# Antibody substitutions against a Paenibacillus DUF2007 protein

The target is a DUF2007 domain-containing protein from Paenibacillus, possibly one domain of it: MFKDRDKAIVRFSGEKEALRAVSSLLVDREVDFVFHKDKGGYLRTIDMLERKAWIALHKELAEKHPALEIKLW

The starting antibody Fv, with its heavy and light chains each numbered sequentially, is: VH: QVQLVQSGGGVVQPRRSLRLSCAASGFTFSELDMHWVRQAPGKGLEWVAVIWYDGSKKYYADSVKGRFTVSRDNSKNTLYLQMNSLRAEDTSVYYCARENNNNDGDYFDMRFLKTWGQGTLVTVSS VL: QPVLTQPPSASGSPGQRVTISCSGSSSNIGSNDVNWYQQLPGTAPKLLIYSNNQRLSGVPDRFSGSKSGTSASLAISGLQSEDEAVYYCAAFDSSSSSEVVFGGGTKLTVL

Predicted complex (target, then binder):
């Protein structure tokens, strides 16, 4: 699923509704991020996330947003 | 802890100048847009200025355009407001505030002022 | 004159529910998210509600927001004495000279 790292900068790509859902979860966890319009649009965390945190985010989002892609930076 | 610590306020005479500072810590200052918002005594909030994360663009409220200049030094994690030709109606508490994003955000409409400084009083008085 | 319209005051007794309205236009609330800021006496504003209805971490769930068309509403249920503050709605605006527009603020009194 993801590379086996303890912490990573995480990138999210998908449709606007999925990215808004990601944004709300990141804000709730006090994780800063930026949106980049270029190259099809994506969110990139500014803060590094622990492995358990981005695994939990993926699990929470994947049911409602199955096309959401999560990549490590 | 995200913090914005302000300094540089005071009492000045009309037509004089002041420079406000806003020192940032606890976040990556160079990746986020920064705003100034003011509040006249007993009044509501008024947006004053924005500067983009890289300093490449700046926008101002009509009430201050041509008199105020916003700037940032990303190597010092510090935001500034240079206020020239001050008027009595500029008397306010000035807040710096960081946005949750940087500005390519027209496509992505989740924008808000997440963290505010403590405020700096500027009094313009004869 | 504030760009967004709020009632200047609101009041309620402890335990009651109060709502605060916010009216704007298509260039602000109609096209962009509404945010709500709380300003306790003598302090800086702080973000309370973002993206119309999302509570910032640490904000009690008795605070809720909603948006419909060019209007928004903040509701506070189970009113408590510490809720006494001024509440501002805000939105980014595509047509005004101001990037961010605010309501005039609503002073909430807990009776």
């Amino acid at each position: 699923m993801f590379k086996d790292r303890d912490k990573a900068i995480v990138r999210f790509s998908g449709e606007k509704e999925a990215l808004r859902a990601v944004s709300s979860l990141l804000v709730d966890r006090e994780v800063d991020f930026v949106f980049h319009k270029d190259k099809g649009g994506y969110l990139r965390t500014i803060d590094m996330l622990e492995r358990k945190a981005w695994i939990a985010l993926h699990k929470e989002l994947a049911e409602k947003h199955p096309a959401l892609e999560i990549k490590l930076w | 802890q995200v913090q914005l610590v302000q300094s540089g306020g005071g009492v000045v005479q009309p037509r004089r100048s002041l420079r406000l500072s806003c020192a940032a810590s606890g976040f990556t200052f160079s990746e986020l847009d920064m705003h100034w918002v003011r509040q006249a005594p007993g009044k509501g909030l008024e947006w004053v200025a924005v500067i983009w994360y890289d300093g490449s663009k700046k926008y101002y409220a009509d009430s201050v355009k041509g008199r105020f200049t916003v700037s940032r030094d990303n190597s010092k994690n510090t935001l500034y407001l240079q206020m020239n030709s001050l008027r009595a109606e500029d008397t306010s508490v000035y807040y710096c505030a960081r946005e949750n994003n940087n500005n390519d955000g027209d496509y992505f409409d989740m924008r808000f002022l997440k963290t505010w400084g403590q405020g700096t009083l500027v009094t313009v008085s004869s | 004159q504030p760009v967004l319209t709020q009632p200047p005051s609101a009041s309620g007794s402890p335990g009651q529910r109060v709502t605060i309205s916010c009216s704007g236009s298509s260039s602000n609330i109609g096209s962009n998210d509404v945010n709500w800021y709380q300003q306790l006496p003598g302090t800086a504003p702080k973000l309370l509600i973002y993206s119309n209805n999302q509570r910032l971490s640490g904000v009690p769930d008795r605070f809720s927001g909603s948006k419909s068309g060019t209007s928004a509403s903040l509701a506070i249920s189970g009113l408590q004495s510490e809720d006494e503050a001024v509440y501002y709605c805000a939105a980014f605006d595509s047509s005004s000279s101001s990037e961010v527009v605010f309501g005039g603020g609503t002073k909430l009194t807990v009776l």

All structures and binding outcomes here are predicted by computation, and none is measured.

## 1. Heavy M110E

Heavy M110, in CDR-H3, rests against target R20 and S23. In which direction, if any, does M110E move binding?

Predicted binding deteriorates sharply, and the starting design remains the incumbent, the best so far. The mutant cannot be placed reliably on the target. Even with an arginine nearby, this spot may need methionine's nonpolar surface more than a negative charge.

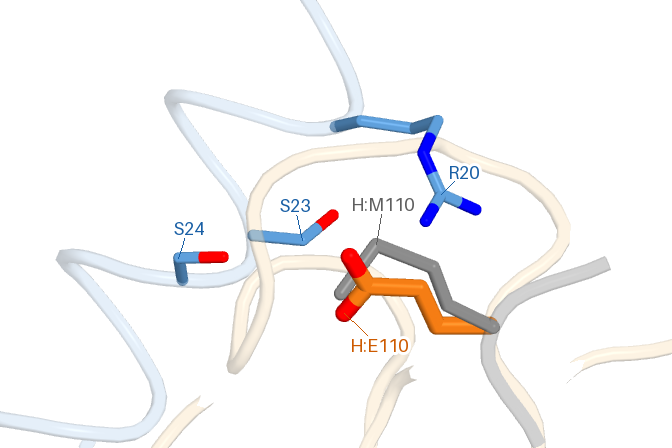
Heavy M110E is laid onto the earlier pose, with the old side chain gray, the new one orange and target R20, S23 and S24 blue. Only one of the repeated predictions is pictured each time, with dashes for its possible hydrogen bonds; some don't hold up in repeat predictions, and the text doesn't count them.

## 2. Heavy D33N

Heavy D33, in CDR-H1, has no lasting contact with the target. Does binding go down after D33N?

No, it is predicted to go up, and this mutant becomes the incumbent. Heavy N33 makes no stable contact either, but heavy N102 and D104 gain backbone hydrogen bonds with target F35, replacing one from heavy N101. Removing the charge may help indirectly by letting CDR-H3 settle differently.

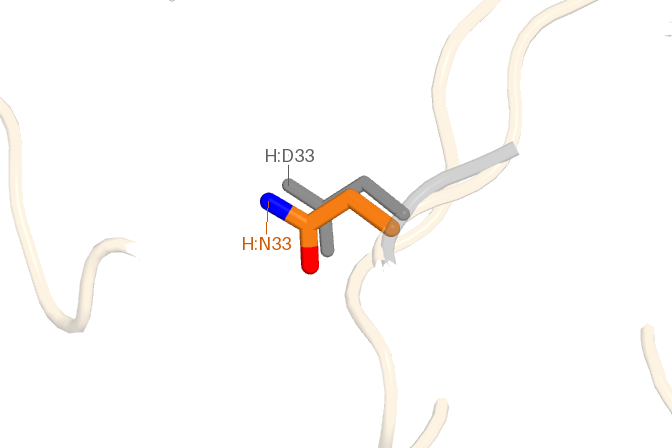
Heavy D33N is shown with no target residue close enough to draw.

## 3. Heavy Y107N

Heavy Y107, in CDR-H3, lies against target F35 and K37. Does Y107N sacrifice binding strength?

No, predicted strength is roughly preserved, and the incumbent stays. The asparagine only grazes those two residues, which suggests that the ring contributes little in this arrangement of the loop.

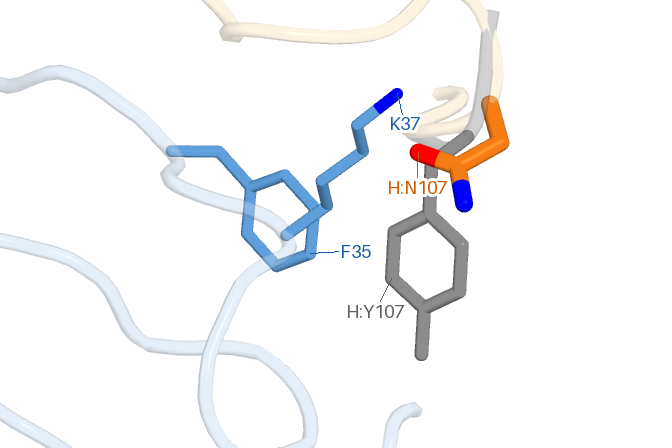
Heavy Y107N is shown with target F35 and K37.

## 4. Light D33Y

Light D33, in CDR-L1, forms a salt bridge with target R20. Which way, if any, does binding shift with D33Y?

Modelled binding deteriorates greatly, and the substitution is discarded. No dependable structure of the complex emerges. A bulky, neutral ring cannot replace the charge pairing with target R20, which is the likely cause.

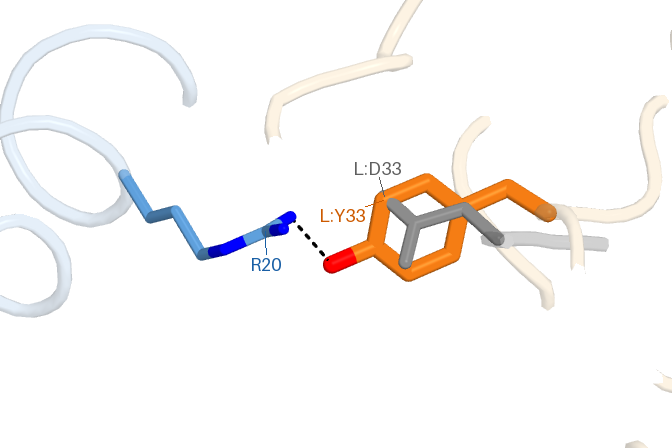
Light D33Y is shown with target R20.

## 5. Heavy D109Y

Heavy D109, in CDR-H3, also forms a salt bridge with target R20. After D109Y, does binding fall?

No, it is expected to stay about level, leaving the incumbent in place. The tyrosine merely brushes target K16 and R20, and heavy N102 and D104 lose their backbone bonds to target F35. New packing by heavy M110 against target R20 and F35 may compensate.

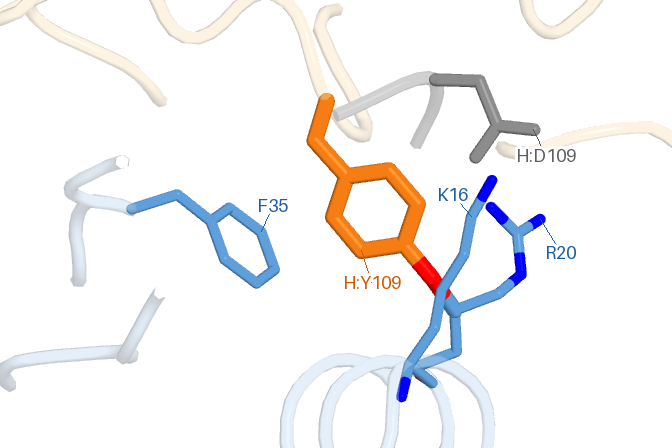
Heavy D109Y is shown with target K16, R20 and F35.

## 6. Heavy L32T

Heavy L32, in CDR-H1, sits against target I46. Does L32T cost binding strength?

Yes, predicted strength is lost, so leucine stays. Threonine keeps no consistent target contact, and the backbone bonds from heavy N102 and D104 to target F35 disappear. The shorter, more polar side chain probably fills this space less well and may unsettle neighboring CDR-H3.

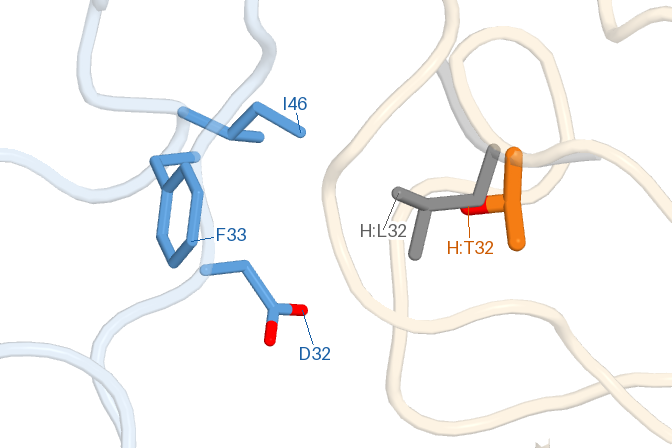
Heavy L32T is shown with target D32, F33 and I46.

## 7. Heavy E31D

Heavy E31, in CDR-H1, makes a salt bridge with target R44 and touches target I46. What direction, if any, does binding take with E31D?

Computed binding deteriorates steeply, and glutamate is retained. The mutant's position on the target is too uncertain to assign contacts. Aspartate keeps the charge but is one carbon shorter, so reach appears to matter here.

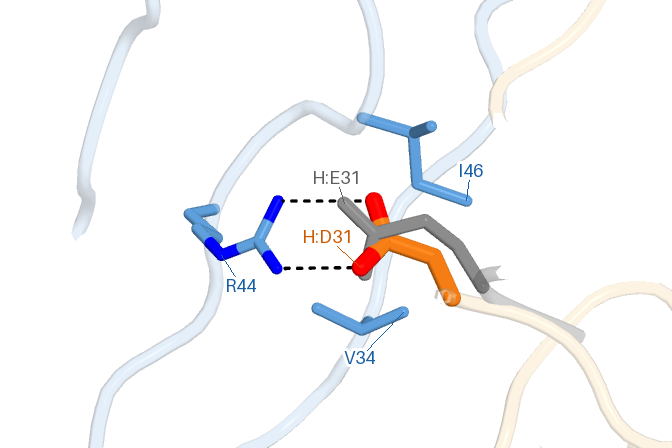
Heavy E31D is shown with target V34, R44 and I46.

## 8. Heavy Y107K

The incumbent's heavy Y107 still leans on target F35 and K37. Does binding drop after Y107K?

No, predicted binding stays about level, and the incumbent is unchanged. The lysine makes only glancing contact with target K16, and heavy D104 loses its backbone bond to target F35. As with asparagine, the ring seems dispensable in this setting.

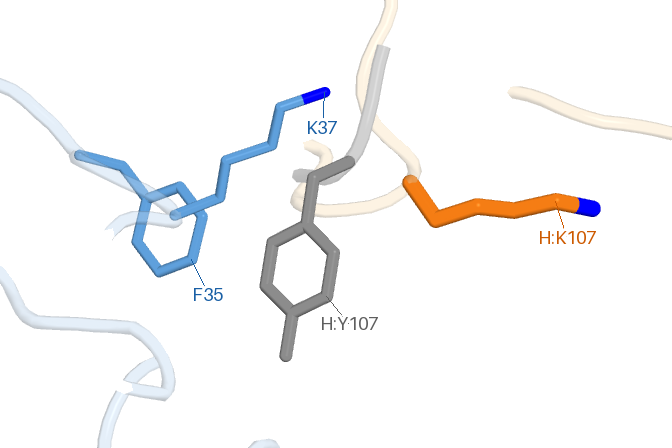
Heavy Y107K is shown with target F35 and K37.

## 9. Heavy N100E

Heavy N100, in CDR-H3, just grazes target F33. Does N100E give up binding strength?

Yes, modelled strength declines, and the mutant is set aside. Glutamate packs against target F33 but brings its negative charge close to target D32. Repulsion plausibly outweighs the added packing. The backbone bonds from heavy N102 and D104 to target F35 are also lost.

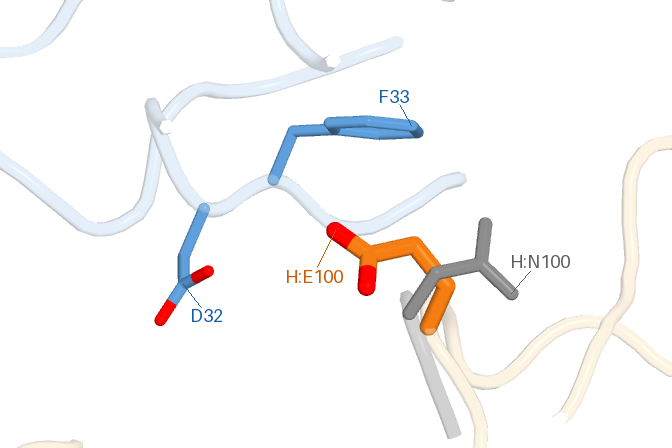
Heavy N100E is shown with target D32 and F33.

## 10. Heavy F27Y and light S96D

Heavy F27, in CDR-H1, skims target D32, while light S96, in CDR-L3, has no regular target contact. Which way, if any, do heavy F27Y and light S96D together move binding?

There is no clear predicted change, and neither is kept. Heavy Y27 still only skims target D32, and light D96 finds no partner. Both positions seem peripheral, although their separate effects are unknown.

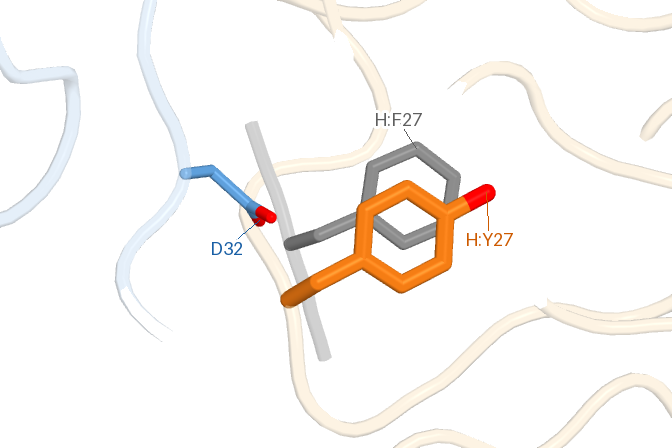
Heavy F27Y is shown with target D32.

## 11. Heavy E99Q and light S51Y

Heavy E99, in CDR-H3, lacks a stable target contact, and light S51, in CDR-L2, lightly brushes target R20. Does binding go down with heavy E99Q plus light S51Y?

No, it is computed to stay about level, so the incumbent holds. Heavy Q99 remains unengaged, while light Y51 lies against target R20 and S24 and hydrogen-bonds to target S23. Heavy N102 and D104 lose their backbone bonds to target F35. Gains and losses may cancel, but this mutant cannot separate the two substitutions.

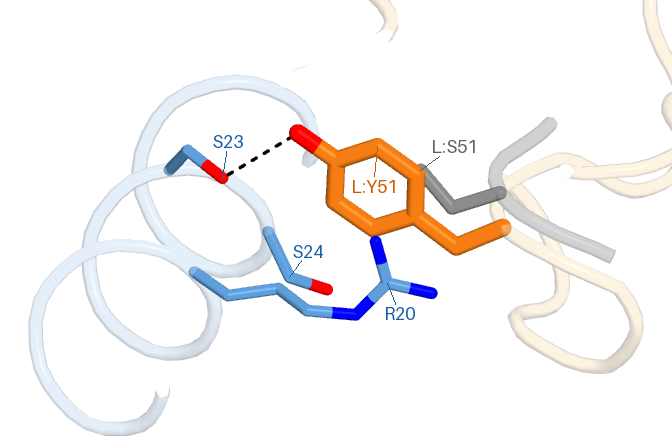
Light S51Y is shown with target R20, S23 and S24.

## 12. Heavy N101G and heavy F108T

In CDR-H3, heavy N101 touches target F33, and heavy F108 nestles among target K16, L19, R20 and F35. Do N101G and F108T together sacrifice binding strength?

No, predicted strength improves, and both enter the incumbent. Heavy G101 forms a backbone hydrogen bond with target F33. Heavy T108 has no lasting target contact, but heavy Y107 now packs against target K16 and L19, and the heavy D106 backbone bonds to target K16. Glycine's flexibility and the removal of a large ring may let the loop rearrange, though neither substitution can be credited alone.

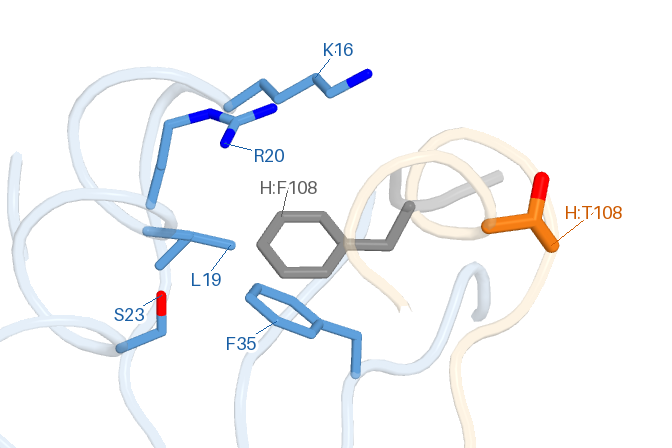
Heavy F108T is shown with target K16, L19, R20, S23 and F35.

## 13. Light S51Y

In the new incumbent, light S51 still scarcely reaches target R20. In which direction, if any, does S51Y alone move binding?

Predicted binding improves, and the tyrosine is carried forward. It packs against target R20 and S23, with a hydrogen bond to S23 and a backbone hydrogen bond to R20. This fuller coverage of the helix apparently outweighs two lost contacts, heavy L32 with target I46 and heavy D109 with target R20. The difference from mutant 11 could reflect the altered CDR-H3 or the absence of heavy E99Q.

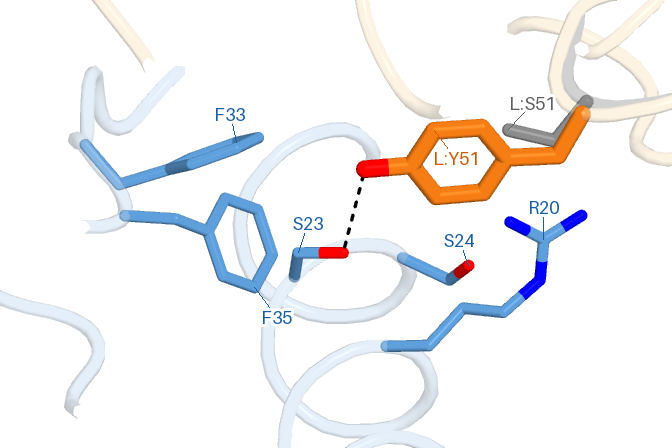
Light S51Y is shown with target R20, S23, S24, F33 and F35.

## 14. Heavy D109Q

Heavy D109 now has its salt bridge with target K16. Does binding fall after D109Q?

Yes, it is predicted to fall, and aspartate stays. Glutamine hydrogen-bonds to target K16 but offers no opposite charge. Since tyrosine is tolerated here in mutant 5, the charge may matter more in the rearranged loop.

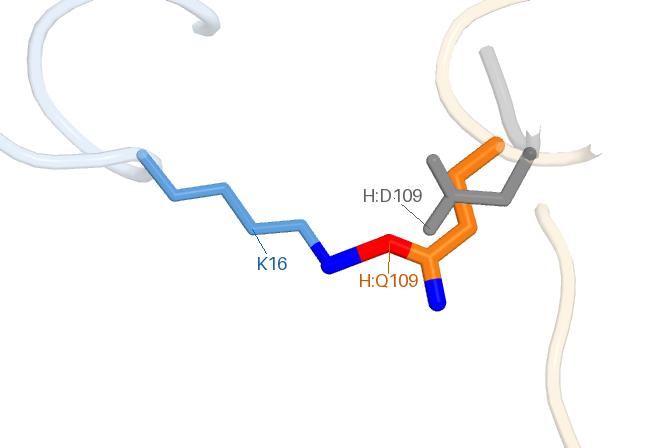
Heavy D109Q is shown with target K16.

## 15. Heavy M110Y

Heavy M110 now fits against target K16, R20 and F35. Does M110Y cost binding strength?

Yes, computed strength drops, so methionine is kept. Tyrosine still packs against target R20 and F35 but no longer against K16, and heavy Y107 loses its contact with target L19. With glutamate also disfavored, this site seems to suit a flexible, nonpolar side chain.

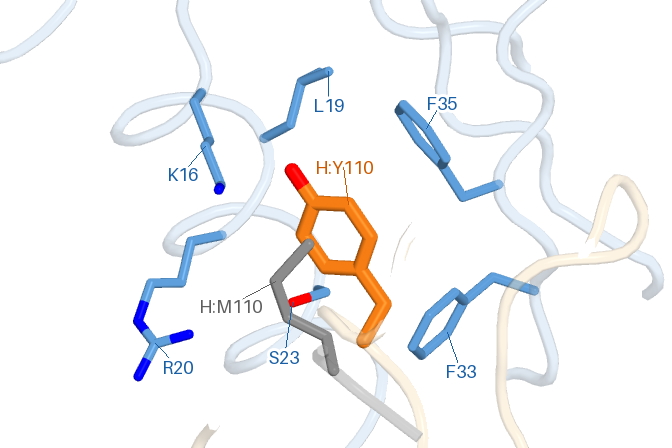
Heavy M110Y is shown with target K16, L19, R20, S23, F33 and F35.

## 16. Heavy Y107T

Heavy Y107 now contacts target K16, L19, F35, H36 and G41. Which way, if any, does binding shift with Y107T?

Modelled binding deteriorates, and the incumbent stands. Threonine holds none of those contacts, and heavy D106 loses its backbone bond to target K16. Asparagine and lysine are tolerated here while heavy F108 is present, so the tyrosine has probably inherited part of that ring's role.

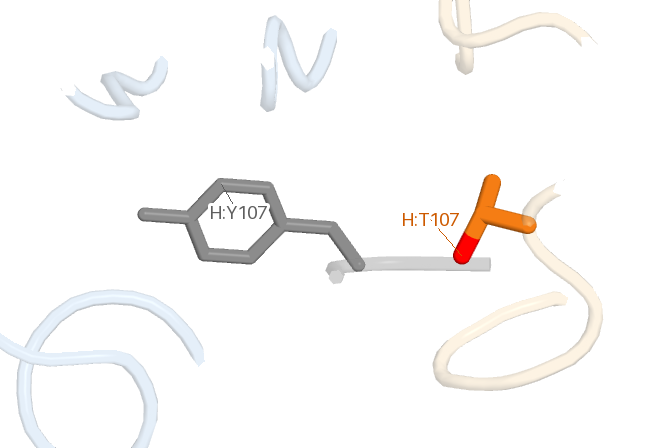
Heavy Y107T is shown with the old binder laid onto the new pose and no target residue near enough to draw.

## 17. Heavy K114Y

Heavy K114, in CDR-H3, forms a salt bridge with target D32. Does K114Y sacrifice binding strength?

No, predicted strength is about the same, and the incumbent keeps its lysine. Tyrosine rests against target V27, and heavy L32 regains contact with target I46. The added nonpolar packing may offset the missing salt bridge.

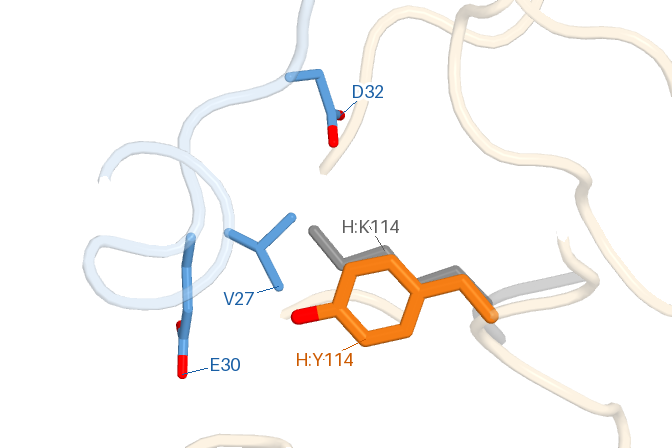
Heavy K114Y is shown with target V27, E30 and D32.

## The resulting design

Mutant 13 is the best overall, with predicted binding far better than that of the starting design. It carries heavy D33N, N101G and F108T, together with light S51Y.

Its sequence is: VH: QVQLVQSGGGVVQPRRSLRLSCAASGFTFSELNMHWVRQAPGKGLEWVAVIWYDGSKKYYADSVKGRFTVSRDNSKNTLYLQMNSLRAEDTSVYYCARENGNNDGDYTDMRFLKTWGQGTLVTVSS VL: QPVLTQPPSASGSPGQRVTISCSGSSSNIGSNDVNWYQQLPGTAPKLLIYYNNQRLSGVPDRFSGSKSGTSASLAISGLQSEDEAVYYCAAFDSSSSSEVVFGGGTKLTVL

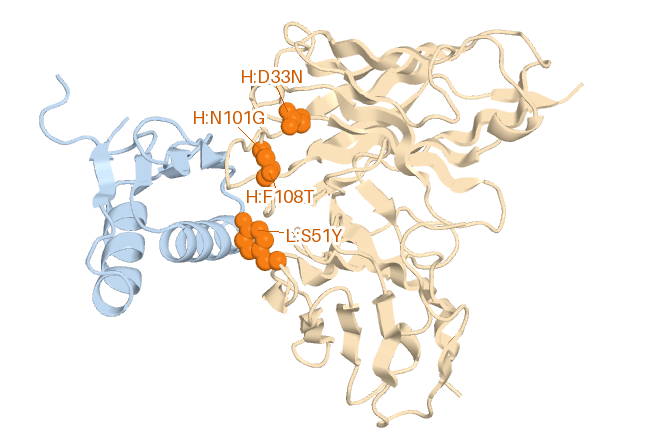
The whole final complex shows the target in pale blue, the binder in pale orange and the side chains that differ from the start as orange spheres.

## What this target wants from a binder

The predictions favor acidic partners for the target's basic residues: glutamate at heavy 31 for target R44, aspartate at light 33 for target R20 and, in the final loop, aspartate at heavy 109 for target K16.

Across the target's helix and its nearby F35, they favor flexible, nonpolar methionine at heavy 110 and, alongside heavy G101 and T108, tyrosines at heavy 107 and light 51. Heavy N102, N103 and D104 supply hydrogen bonds along target F35 to K37, and neutral asparagine at heavy 33 may support that loop indirectly. Heavy R98 and K114 pair with target D32, though tyrosine is tolerated at heavy 114.

The predictions most strongly disfavor shortening heavy E31, replacing light D33 with tyrosine and putting an acid at heavy 110. They also argue against an acid at heavy 100 beside target D32, threonine at heavy 32 and, in the final loop, threonine at heavy 107, glutamine at heavy 109 or tyrosine at heavy 110.